# Nanobody mutations against benzene 1,2-dioxygenase

The target, benzene 1,2-dioxygenase from Spirochaetia (possibly a single domain of it): MAEKLASESEIKEGEVFTCNTRIGRVALTRLNGKICAFENTCTHDGGPLNGGKLEGSEIVCPRHGARFNMETGEATRMPATESIEVYPVQIEDGQVVVDLDA

The starting nanobody, numbered sequentially like the target: EVQLVESGGGLVQPGGSLRLSCAASDYISSIRRIGWYRQAPGKGREFVAAILSNGYTIYADSVKGRFTISRDNSKNTVYLQMNSLRAEDTAVYYCAARLRDGTPSRYWGQGTQVTVSS

Structure prediction before any mutation:
């Protein structure tokens, strides 16, 4: 089921927009003009990823420095070894529409 | 391609327990993430619990402390032990998995009904 999570204008390069959804914490960001949606949970310790640094296509967990690719979800640096979820995004009438069931 | 088959649903009184099973067609250790979602009538599907290939477990706040996810690799099966059941736990419970092969799609079971009613 695709759901509207934000206005497109709220999602900026270099910043993380956070949503609480029926499937848990979801984060949105803009990467080179394209909006990405991903699980806002570090697979190392279960805490939120928002507040971490954005470095290229990756987010760095603020507590222990695990890294995840925001487009693919893959863990790219210890201590996390497991991927985070990523979700398909469409823009409809200036709104960010995310398939939370994908 | 993986096939998932849920079982263990049924009718139970409030405060009761059920154990759901999800049997997978592939070795569970080759699955990146397997978990449980539930859908009540007229609502969207919501997350319940997941177990990652490294054994880390994730729970929705609404079930933490009452539900326990576990796996048995020798039986290629993931379990959801549901204790202290409440009326709001009534739903169809779905098993879902993502594979290590990089496939972006989640594989879903057909669901099993859990009804908590006095």
């Amino acid at each position: 089921m695709a759901e509207k999570l934000a206005s497109e204008s709220e999602i900026k390069e270099g910043e993380v927009f956070t949503c609480n959804t029926r499937i848990g914490r979801v984060a949105l960001t803009r990467l080179n003009g394209k909006i990405c949606a991903f699980e806002n949970t570090c697979t190392h310790d279960g805490g939120p990823l928002n507040g971490g640094k954005l470095e290229g296509s990756e987010i760095v967990c603020p507590r222990h420095g695990a890294r995840f690719n925001m487009e693919t979800g893959e863990a790219t640096r210890m201590p996390a070894t497991e991927s985070i979820e990523v979700y398909p995004v469409q823009i409809e009438d200036g709104q960010v529409v995310v398939d939370l069931d994908a | 391609e993986v096939q998932l088959v849920e079982s263990g649903g049924g009718l139970v009184q409030p405060g009761g327990s059920l154990r759901l099973s999800c049997a997978a067609s592939d070795y569970i250790s080759s699955i990146r993430r397997i978990g449980w979602y539930r859908q009540a009538p007229g609502k969207g599907r919501e997350f319940v619990a997941a177990i990652l290939s490294n054994g880390y477990t994730i729970y929705a706040d609404s079930v933490k402390g009452r539900f326990t996810i576990s796996r048995d690799n020798s039986k290629n099966t993931v379990y959801l032990q549901m204790n202290s059941l409440r009326a709001e736990d009534t739903a169809v419970y779905y098993c879902a998995a993502r594979l290590r092969d990089g496939t972006p799609s989640r594989y879903w079971g057909q669901g099993t009904q859990v009804t908590v009613s006095s």

Every structure and binding outcome here is computed, and none has been measured.

## Trial 1: S53R+Y56F

Introduce S53R+Y56F and what you get is a large improvement in predicted binding. In the binder's CDR2, Ser53 hydrogen-bonds to target Glu82, whereas the longer, positively charged Arg53 lies against that glutamate and forms a salt bridge. The binder's Arg100 loses its own bridge to it.

Removing the hydroxyl at binder position 56 gives up hydrogen bonds to the backbone of target Asp45 and Gly46, but Phe56 covers more of that loop, from Thr43 through Gly46. Charge pairing and broader packing may both help. The pair is carried forward, making this design the incumbent.

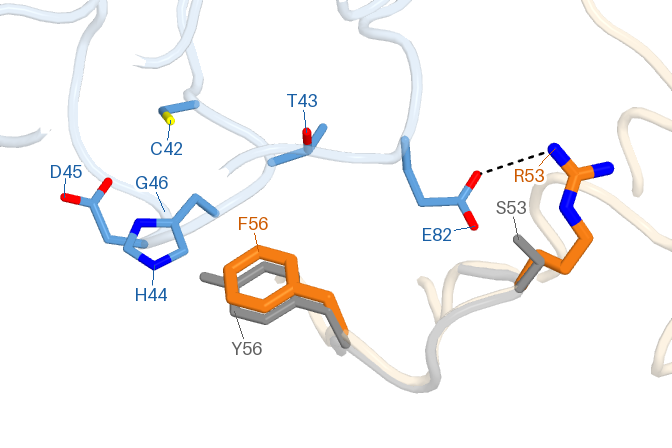
S53R+Y56F beside target Cys42 through Gly46 and Glu82, with old side chains in gray, new ones in orange and target residues in blue. Each close-up shows one of several predicted models, with close polar atoms joined by dashes; the text counts only contacts that most of the models share.

## Trial 2: R32Y+I58L

The model suggests that R32Y+I58L leaves affinity for the target higher than before. In CDR1, Arg32 trades its salt bridge with target Glu85 for a tyrosine that rests on Ser83 and Glu85 and hydrogen-bonds to the backbone from Ser83 through Glu85. The binder's Arg106 picks up a bridge to Glu85, so that acid is still well partnered.

Binder position 58, in CDR2, only grazes the target with either side chain. Tyr32 therefore looks the likelier contributor, though it is not tested alone. Both mutations join the incumbent.

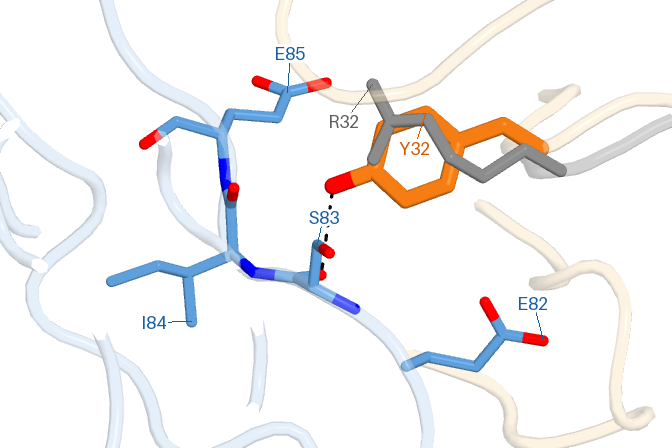
R32Y beside target Glu82, Ser83, Ile84 and Glu85.

## Trial 3: L52P+P104R

The sequence containing L52P+P104R is predicted to bind much more loosely, and no reliable complex emerges. In the incumbent, CDR2's Leu52 packs against target Thr43 and Glu82, while CDR3's Pro104 meets target Pro88 and Ala102. Proline at 52 shortens the side chain and constrains the backbone, and arginine at 104 brings bulk and charge to a nonpolar contact. Either could be responsible, and neither is kept.

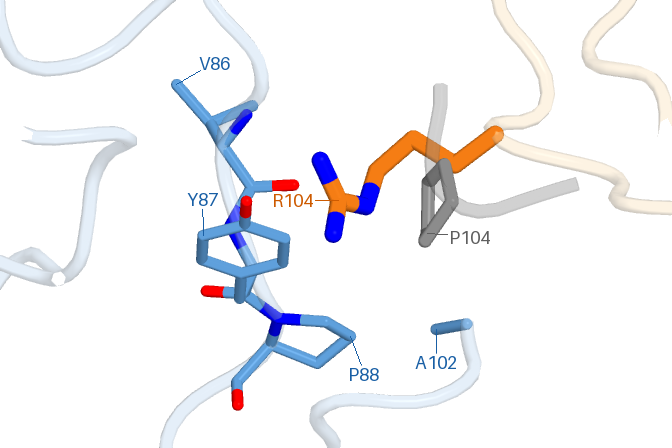
P104R laid onto the incumbent's pose, near target Val86, Tyr87, Pro88 and Ala102.

## Trial 4: Y32N+R33L

Grafting Y32N+R33L onto the incumbent is predicted to loosen its grip severely, leaving no dependable pose. Asparagine lacks the ring that binder Tyr32 lays against target Ser83 and Glu85. Leucine cannot reproduce the salt bridges from binder Arg33 to target Glu39 and Glu85. CDR1 plausibly loses packing and electrostatic attraction together, and the incumbent stands.

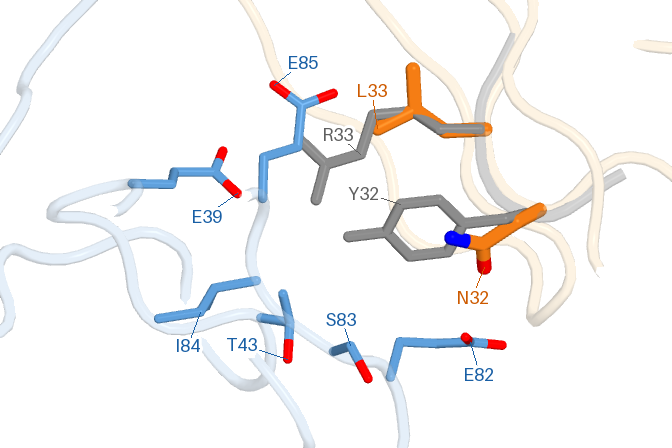
Y32N+R33L placed on the incumbent's pose, with target Glu39, Thr43 and Glu82 through Glu85.

## Trial 5: R33P+R98G

The way I see it, R33P+R98G is a heavy loss for predicted binding, with no trustworthy placement on the target. Binder Arg33 normally pairs with target Glu39 and Glu85, and CDR3's Arg98 lies along Glu85 while hydrogen-bonding to the backbone of target Ala102. The mutations strip positive charge from an acidic patch, and proline and glycine may also disturb the binder's backbone. Both are discarded.

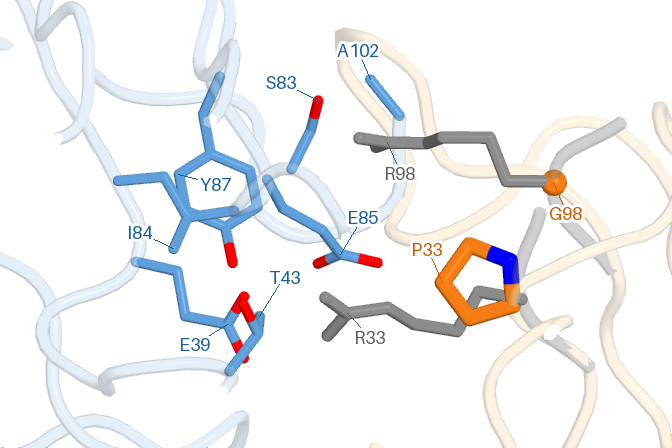
R33P+R98G overlaid on the incumbent's pose, near target Glu39, Glu85 and Ala102.

## Trial 6: Y32R+F56Y

Introduce Y32R+F56Y and what you get is a decline in predicted binding. Both binder positions return to their starting residues. Arg32 merely brushes target Glu82 and Ser83, without the tyrosine's backbone hydrogen bonds, and binder Arg106 loses its bridge to Glu85. Tyr56 regains hydrogen bonds to the backbone of target Asp45 and Gly46 but no longer packs against Thr43.

Evidently an extra positive charge or hydroxyl does not guarantee a better interface. The incumbent retains Tyr32 and Phe56.

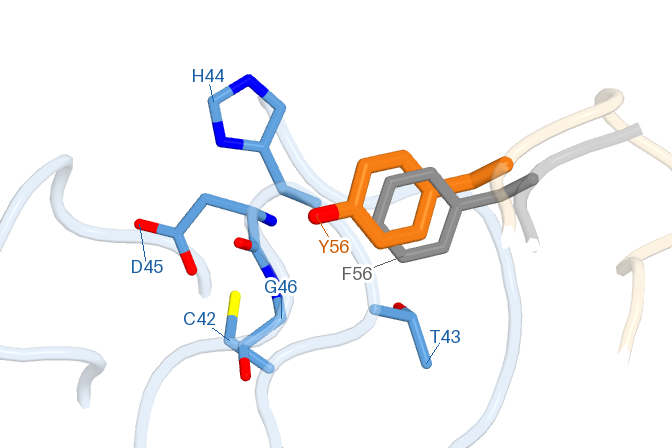
F56Y beside the target loop from Cys42 through Gly46.

## Trial 7: R53Q+R106S

The model suggests that R53Q+R106S leaves affinity far lower than before, and it finds no convincing pose. Binder Arg53 forms a salt bridge with target Glu82. In CDR3, Arg106 bridges to Glu85 and hydrogen-bonds to the backbone of the target's last residues, Asp101 and Ala102. Glutamine and serine remain polar but are neutral, which suggests that polarity alone is insufficient at one or both sites. The arginines stay.

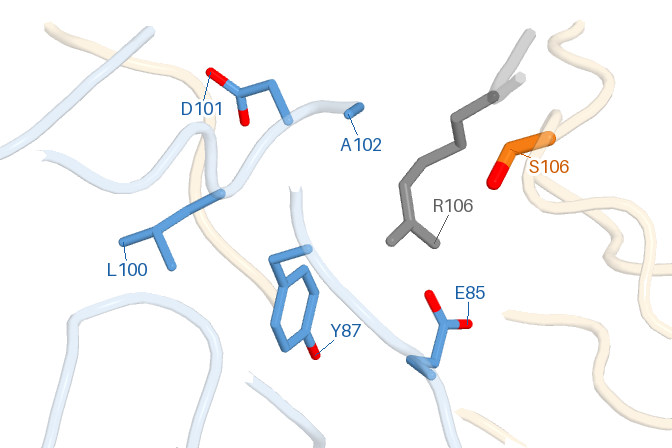
R106S with target Glu85, Tyr87, Leu100, Asp101 and Ala102.

## Trial 8: R33H+D101S

The sequence containing R33H+D101S is expected to bind far more weakly and cannot be placed with confidence. Histidine is shorter than arginine and mostly uncharged at neutral pH, so it is a poor substitute for binder Arg33 between target Glu39 and Glu85. The binder's Asp101, in CDR3, touches and hydrogen-bonds to target Ser83, which a shorter serine may not reach. The incumbent is unchanged.

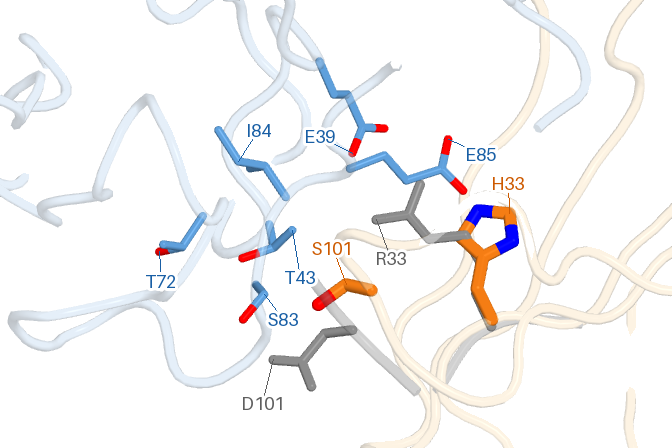
R33H+D101S set on the incumbent's pose, among target Glu39, Thr43, Thr72 and Ser83 through Glu85.

## Trial 9: D101H+R106L

Grafting D101H+R106L onto the incumbent sharply weakens its modelled grip, and no credible complex forms. Histidine puts a ring where binder Asp101 meets target Ser83. Leucine's side chain can supply neither Arg106's salt bridge to target Glu85 nor its hydrogen bonds to the target's tail. As in trial 7, losing Arg106 accompanies a large drop, although a second mutation again clouds the cause. Neither is adopted.

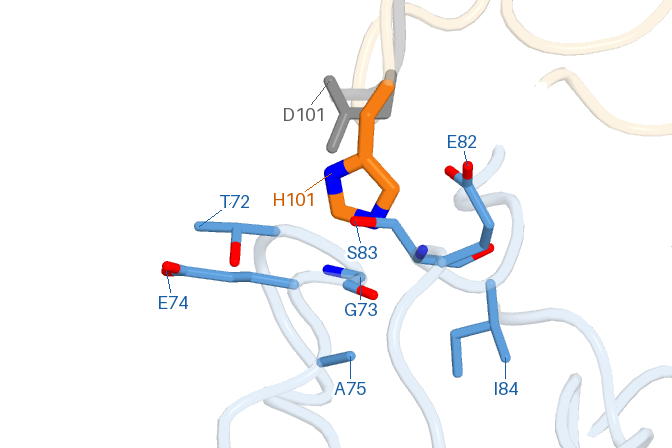
D101H laid onto the incumbent's pose, near target Thr72 through Ala75 and Glu82 through Ile84.

## Trial 10: R33K+T103R

The way I see it, R33K+T103R is a gain for predicted binding. Binder Lys33 preserves the arginine's salt bridges to target Glu39 and Glu85, which suggests that the site wants a long, positive side chain and accepts either kind. In CDR3, Thr103 has no consistent contact, whereas Arg103 reaches target Thr72.

Next door, binder Gly102 gains a backbone hydrogen bond with the backbone of target Val86. This comes as binder Asp101 loses its hold on Ser83 and Tyr32 its hydrogen bond to Ile84. A better-seated CDR3 may explain the net gain, though the credit cannot be divided. This design becomes the incumbent.

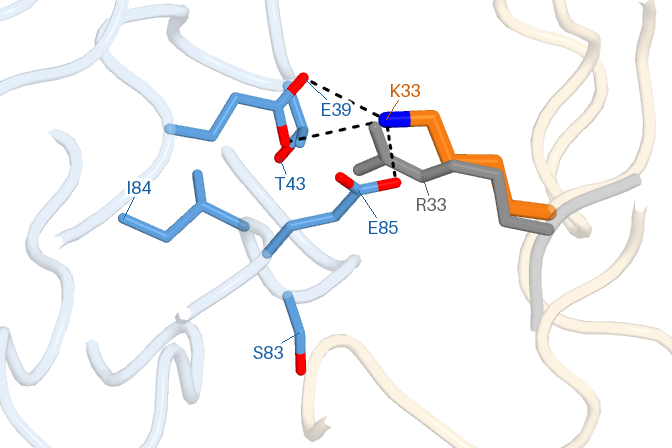
R33K with target Glu39, Thr43, Ser83, Ile84 and Glu85.

## Trial 11: F56Y+R103Y

Introduce F56Y+R103Y and what you get is a steep decline in predicted binding. Binder Tyr56 hydrogen-bonds to the backbone of target Asp45 but gives up the phenylalanine's packing against Thr43 and His44. Tyr103 makes no lasting contact where arginine touched target Thr72, and binder Asn54 also loses contacts with Thr81 and Glu82. Together with trials 1 and 6, this hints that broad coverage at position 56 is worth more than a hydroxyl. The pair is dropped.

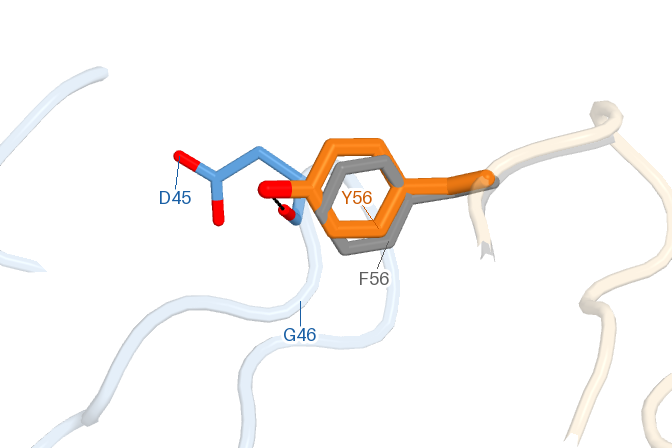
F56Y near target Asp45 and Gly46, with the old binder laid onto the new pose.

## Trial 12: R53Y+R98W

The model suggests that R53Y+R98W leaves affinity much lower than before. Binder Tyr53 only skims target Thr43, replacing a salt bridge to Glu82. Trp98 manages a hydrogen bond to target Glu85 but loses the arginine's salt bridge there and its link to Ala102. The binder shifts, with Tyr32 moving off Ser83 toward Thr43 and Glu82. Neutral aromatic rings seem ill suited to facing these acids, and the incumbent holds.

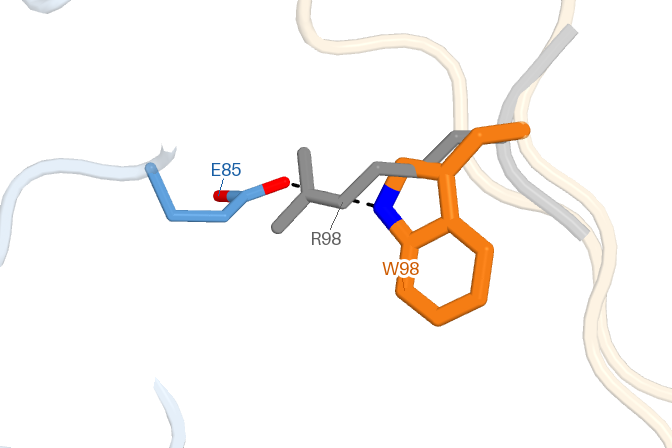
R98W beside target Glu85, with the old binder superposed on the new pose.

## Trial 13: Y32S+R106Y

The sequence containing Y32S+R106Y is predicted to bind much less tightly, in an altered pose. Binder Ser32 touches target Glu82 instead of holding Ser83. Tyr106 rests against Glu85 without the arginine's salt bridge or its hydrogen bonds to the backbone of target Leu100 through Ala102. Binder Lys33 loses its bridge to Glu85 as well, so the damage extends beyond the mutated sites. Neither mutation is retained.

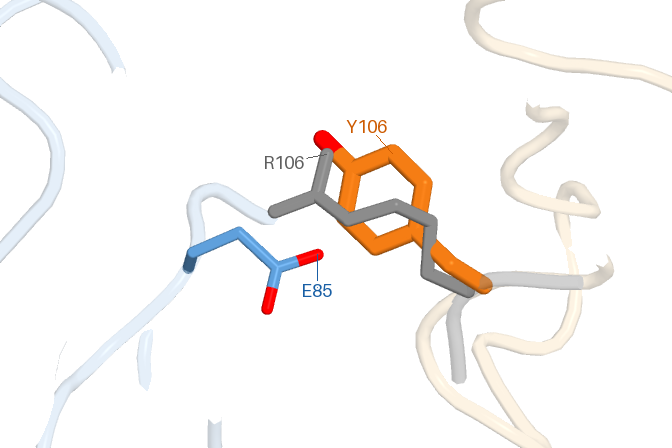
R106Y beside target Glu85, with the old binder aligned to the new pose.

## Trial 14: F56R+P104V

Grafting F56R+P104V onto the incumbent is computed to loosen its grip greatly. Binder Arg56 hydrogen-bonds to the backbone of target Asp45 and touches Gly46, but forms no salt bridge and leaves Thr43 and His44. Val104 meets Glu85 in place of the proline's nonpolar partners, target Val86, Pro88 and Ala102. The whole binder moves, perhaps because these rings help to seat it. The incumbent keeps both.

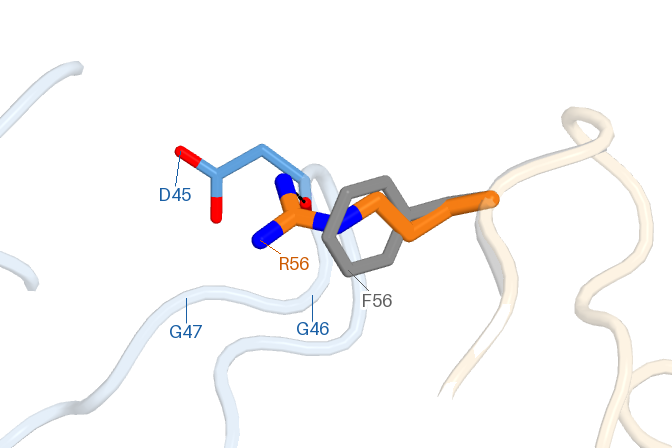
F56R near target Asp45, Gly46 and Gly47, with the old binder placed on the new pose.

## Trial 15: N54D+L58H

The way I see it, N54D+L58H is a major loss for predicted binding, with no reliable pose. Binder Asn54, in CDR2, hydrogen-bonds to target Thr81 and sits against Glu82, where a negatively charged aspartate would probably be repelled. Leu58 makes only glancing contact with target Glu39, Thr41 and Gly46, so its contacts say little about histidine's effect. Both mutations are set aside.

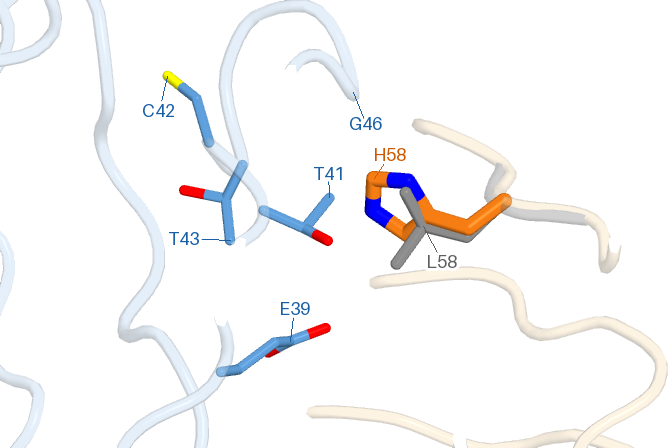
L58H laid onto the incumbent's pose, near target Glu39, Thr41 through Thr43 and Gly46.

## Trial 16: K33N+N54H

Introduce K33N+N54H and what you get is a severe drop in predicted binding, without a dependable complex. Asparagine has neither the length nor the charge that binder Lys33 offers target Glu39 and Glu85. The bulkier histidine may also spoil the fit of binder position 54 against Thr81 and Glu82. Asparagine at 33 fits the pattern of leucine, proline and histidine there, though each comes with another mutation. The incumbent remains.

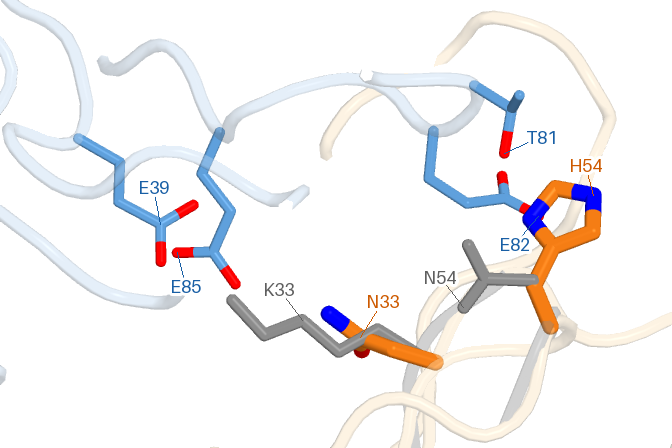
K33N+N54H overlaid on the incumbent's pose, with target Glu39, Thr81, Glu82 and Glu85.

## Trial 17: Y32S+D101S

The model suggests that Y32S+D101S leaves affinity far below the incumbent's. As in trial 13, the pose shifts, binder Ser32 meets target Glu82 instead of Ser83, and Lys33 loses its bridge to Glu85. The binder's Asp101 has only a marginal contact with Ser83 to lose, and serine makes no steady one. The shared loss of Tyr32 is thus the stronger suspect. Neither mutation goes forward.

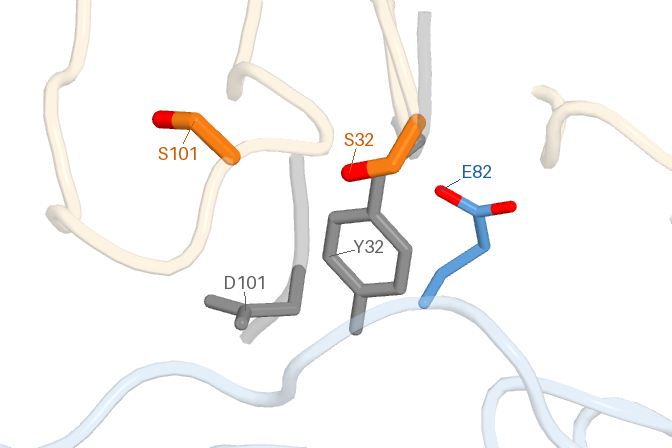
Y32S+D101S with target Glu82, the old binder laid onto the new pose.

## Trial 18: L52P+R103E

The sequence containing L52P+R103E is predicted to bind far more loosely and has no convincing pose. As in trial 3, proline replaces the binder leucine that fits against target Thr43 and Glu82. Glutamate reverses the charge at binder position 103, beside target Thr72, which may be unwelcome on so acidic a partner. The incumbent survives.

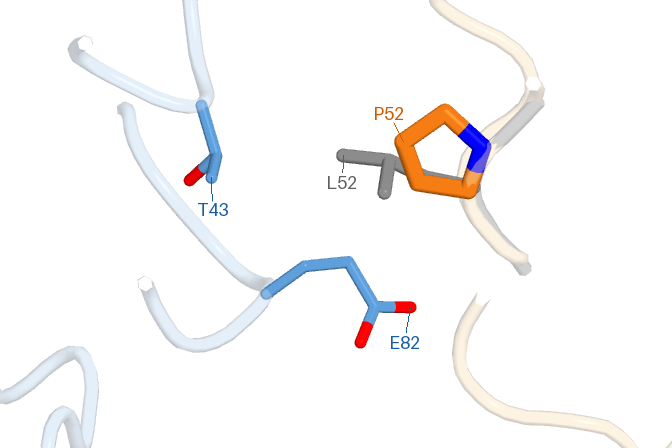
L52P placed on the incumbent's pose, beside target Thr43 and Glu82.

## What the predictions favor

The best design is the one from trial 10, which carries R32Y+R33K+S53R+Y56F+I58L+T103R. It has a confidently modelled interface and is predicted to bind far better than the start.

Its sequence: EVQLVESGGGLVQPGGSLRLSCAASDYISSIYKIGWYRQAPGKGREFVAAILRNGFTLYADSVKGRFTISRDNSKNTVYLQMNSLRAEDTAVYYCAARLRDGRPSRYWGQGTQVTVSS

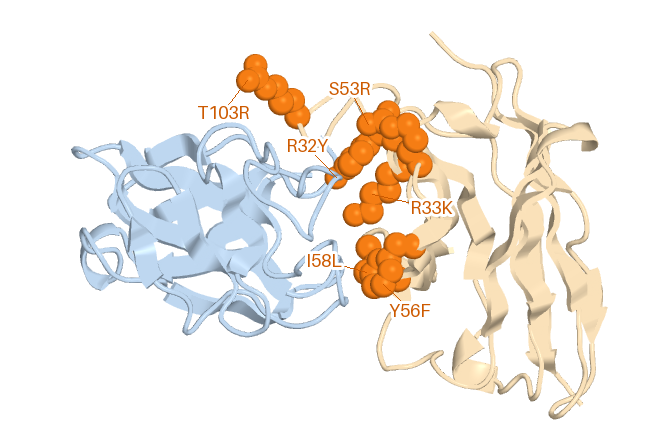
The final complex, with the target in pale blue, the binder in pale orange and side chains that differ from the start as orange spheres.

The predictions favor long, positive side chains facing the target's glutamates. Binder Lys33, or arginine there, pairs with Glu39 and Glu85, Arg53 pairs with Glu82, and Arg98 and Arg106 meet Glu85 while securing the target's tail.

Around these charges, they favor close packing: binder Tyr32 on target Ser83, Leu52 against Thr43 and Glu82, Phe56 across Thr43 through Gly46, and Pro104 against Val86, Pro88 and Ala102. Neutral Asn54 suits target Thr81 and Glu82, Arg103 reaches Thr72, and the backbone of Gly102 bonds to Val86. The binder's framework also takes part, with Tyr37 and Arg45 through Phe47 meeting target Arg22 and Ile23, and Trp108 touching target Asp101, though no trial mutates these residues.

The predictions disfavor neutralizing binder positions 33, 53, 98 or 106, adding acids at 54 or 103, shrinking Tyr32, putting proline at 52, and replacing Phe56 or Pro104. Because every trial changes two residues, each single-position preference remains an inference.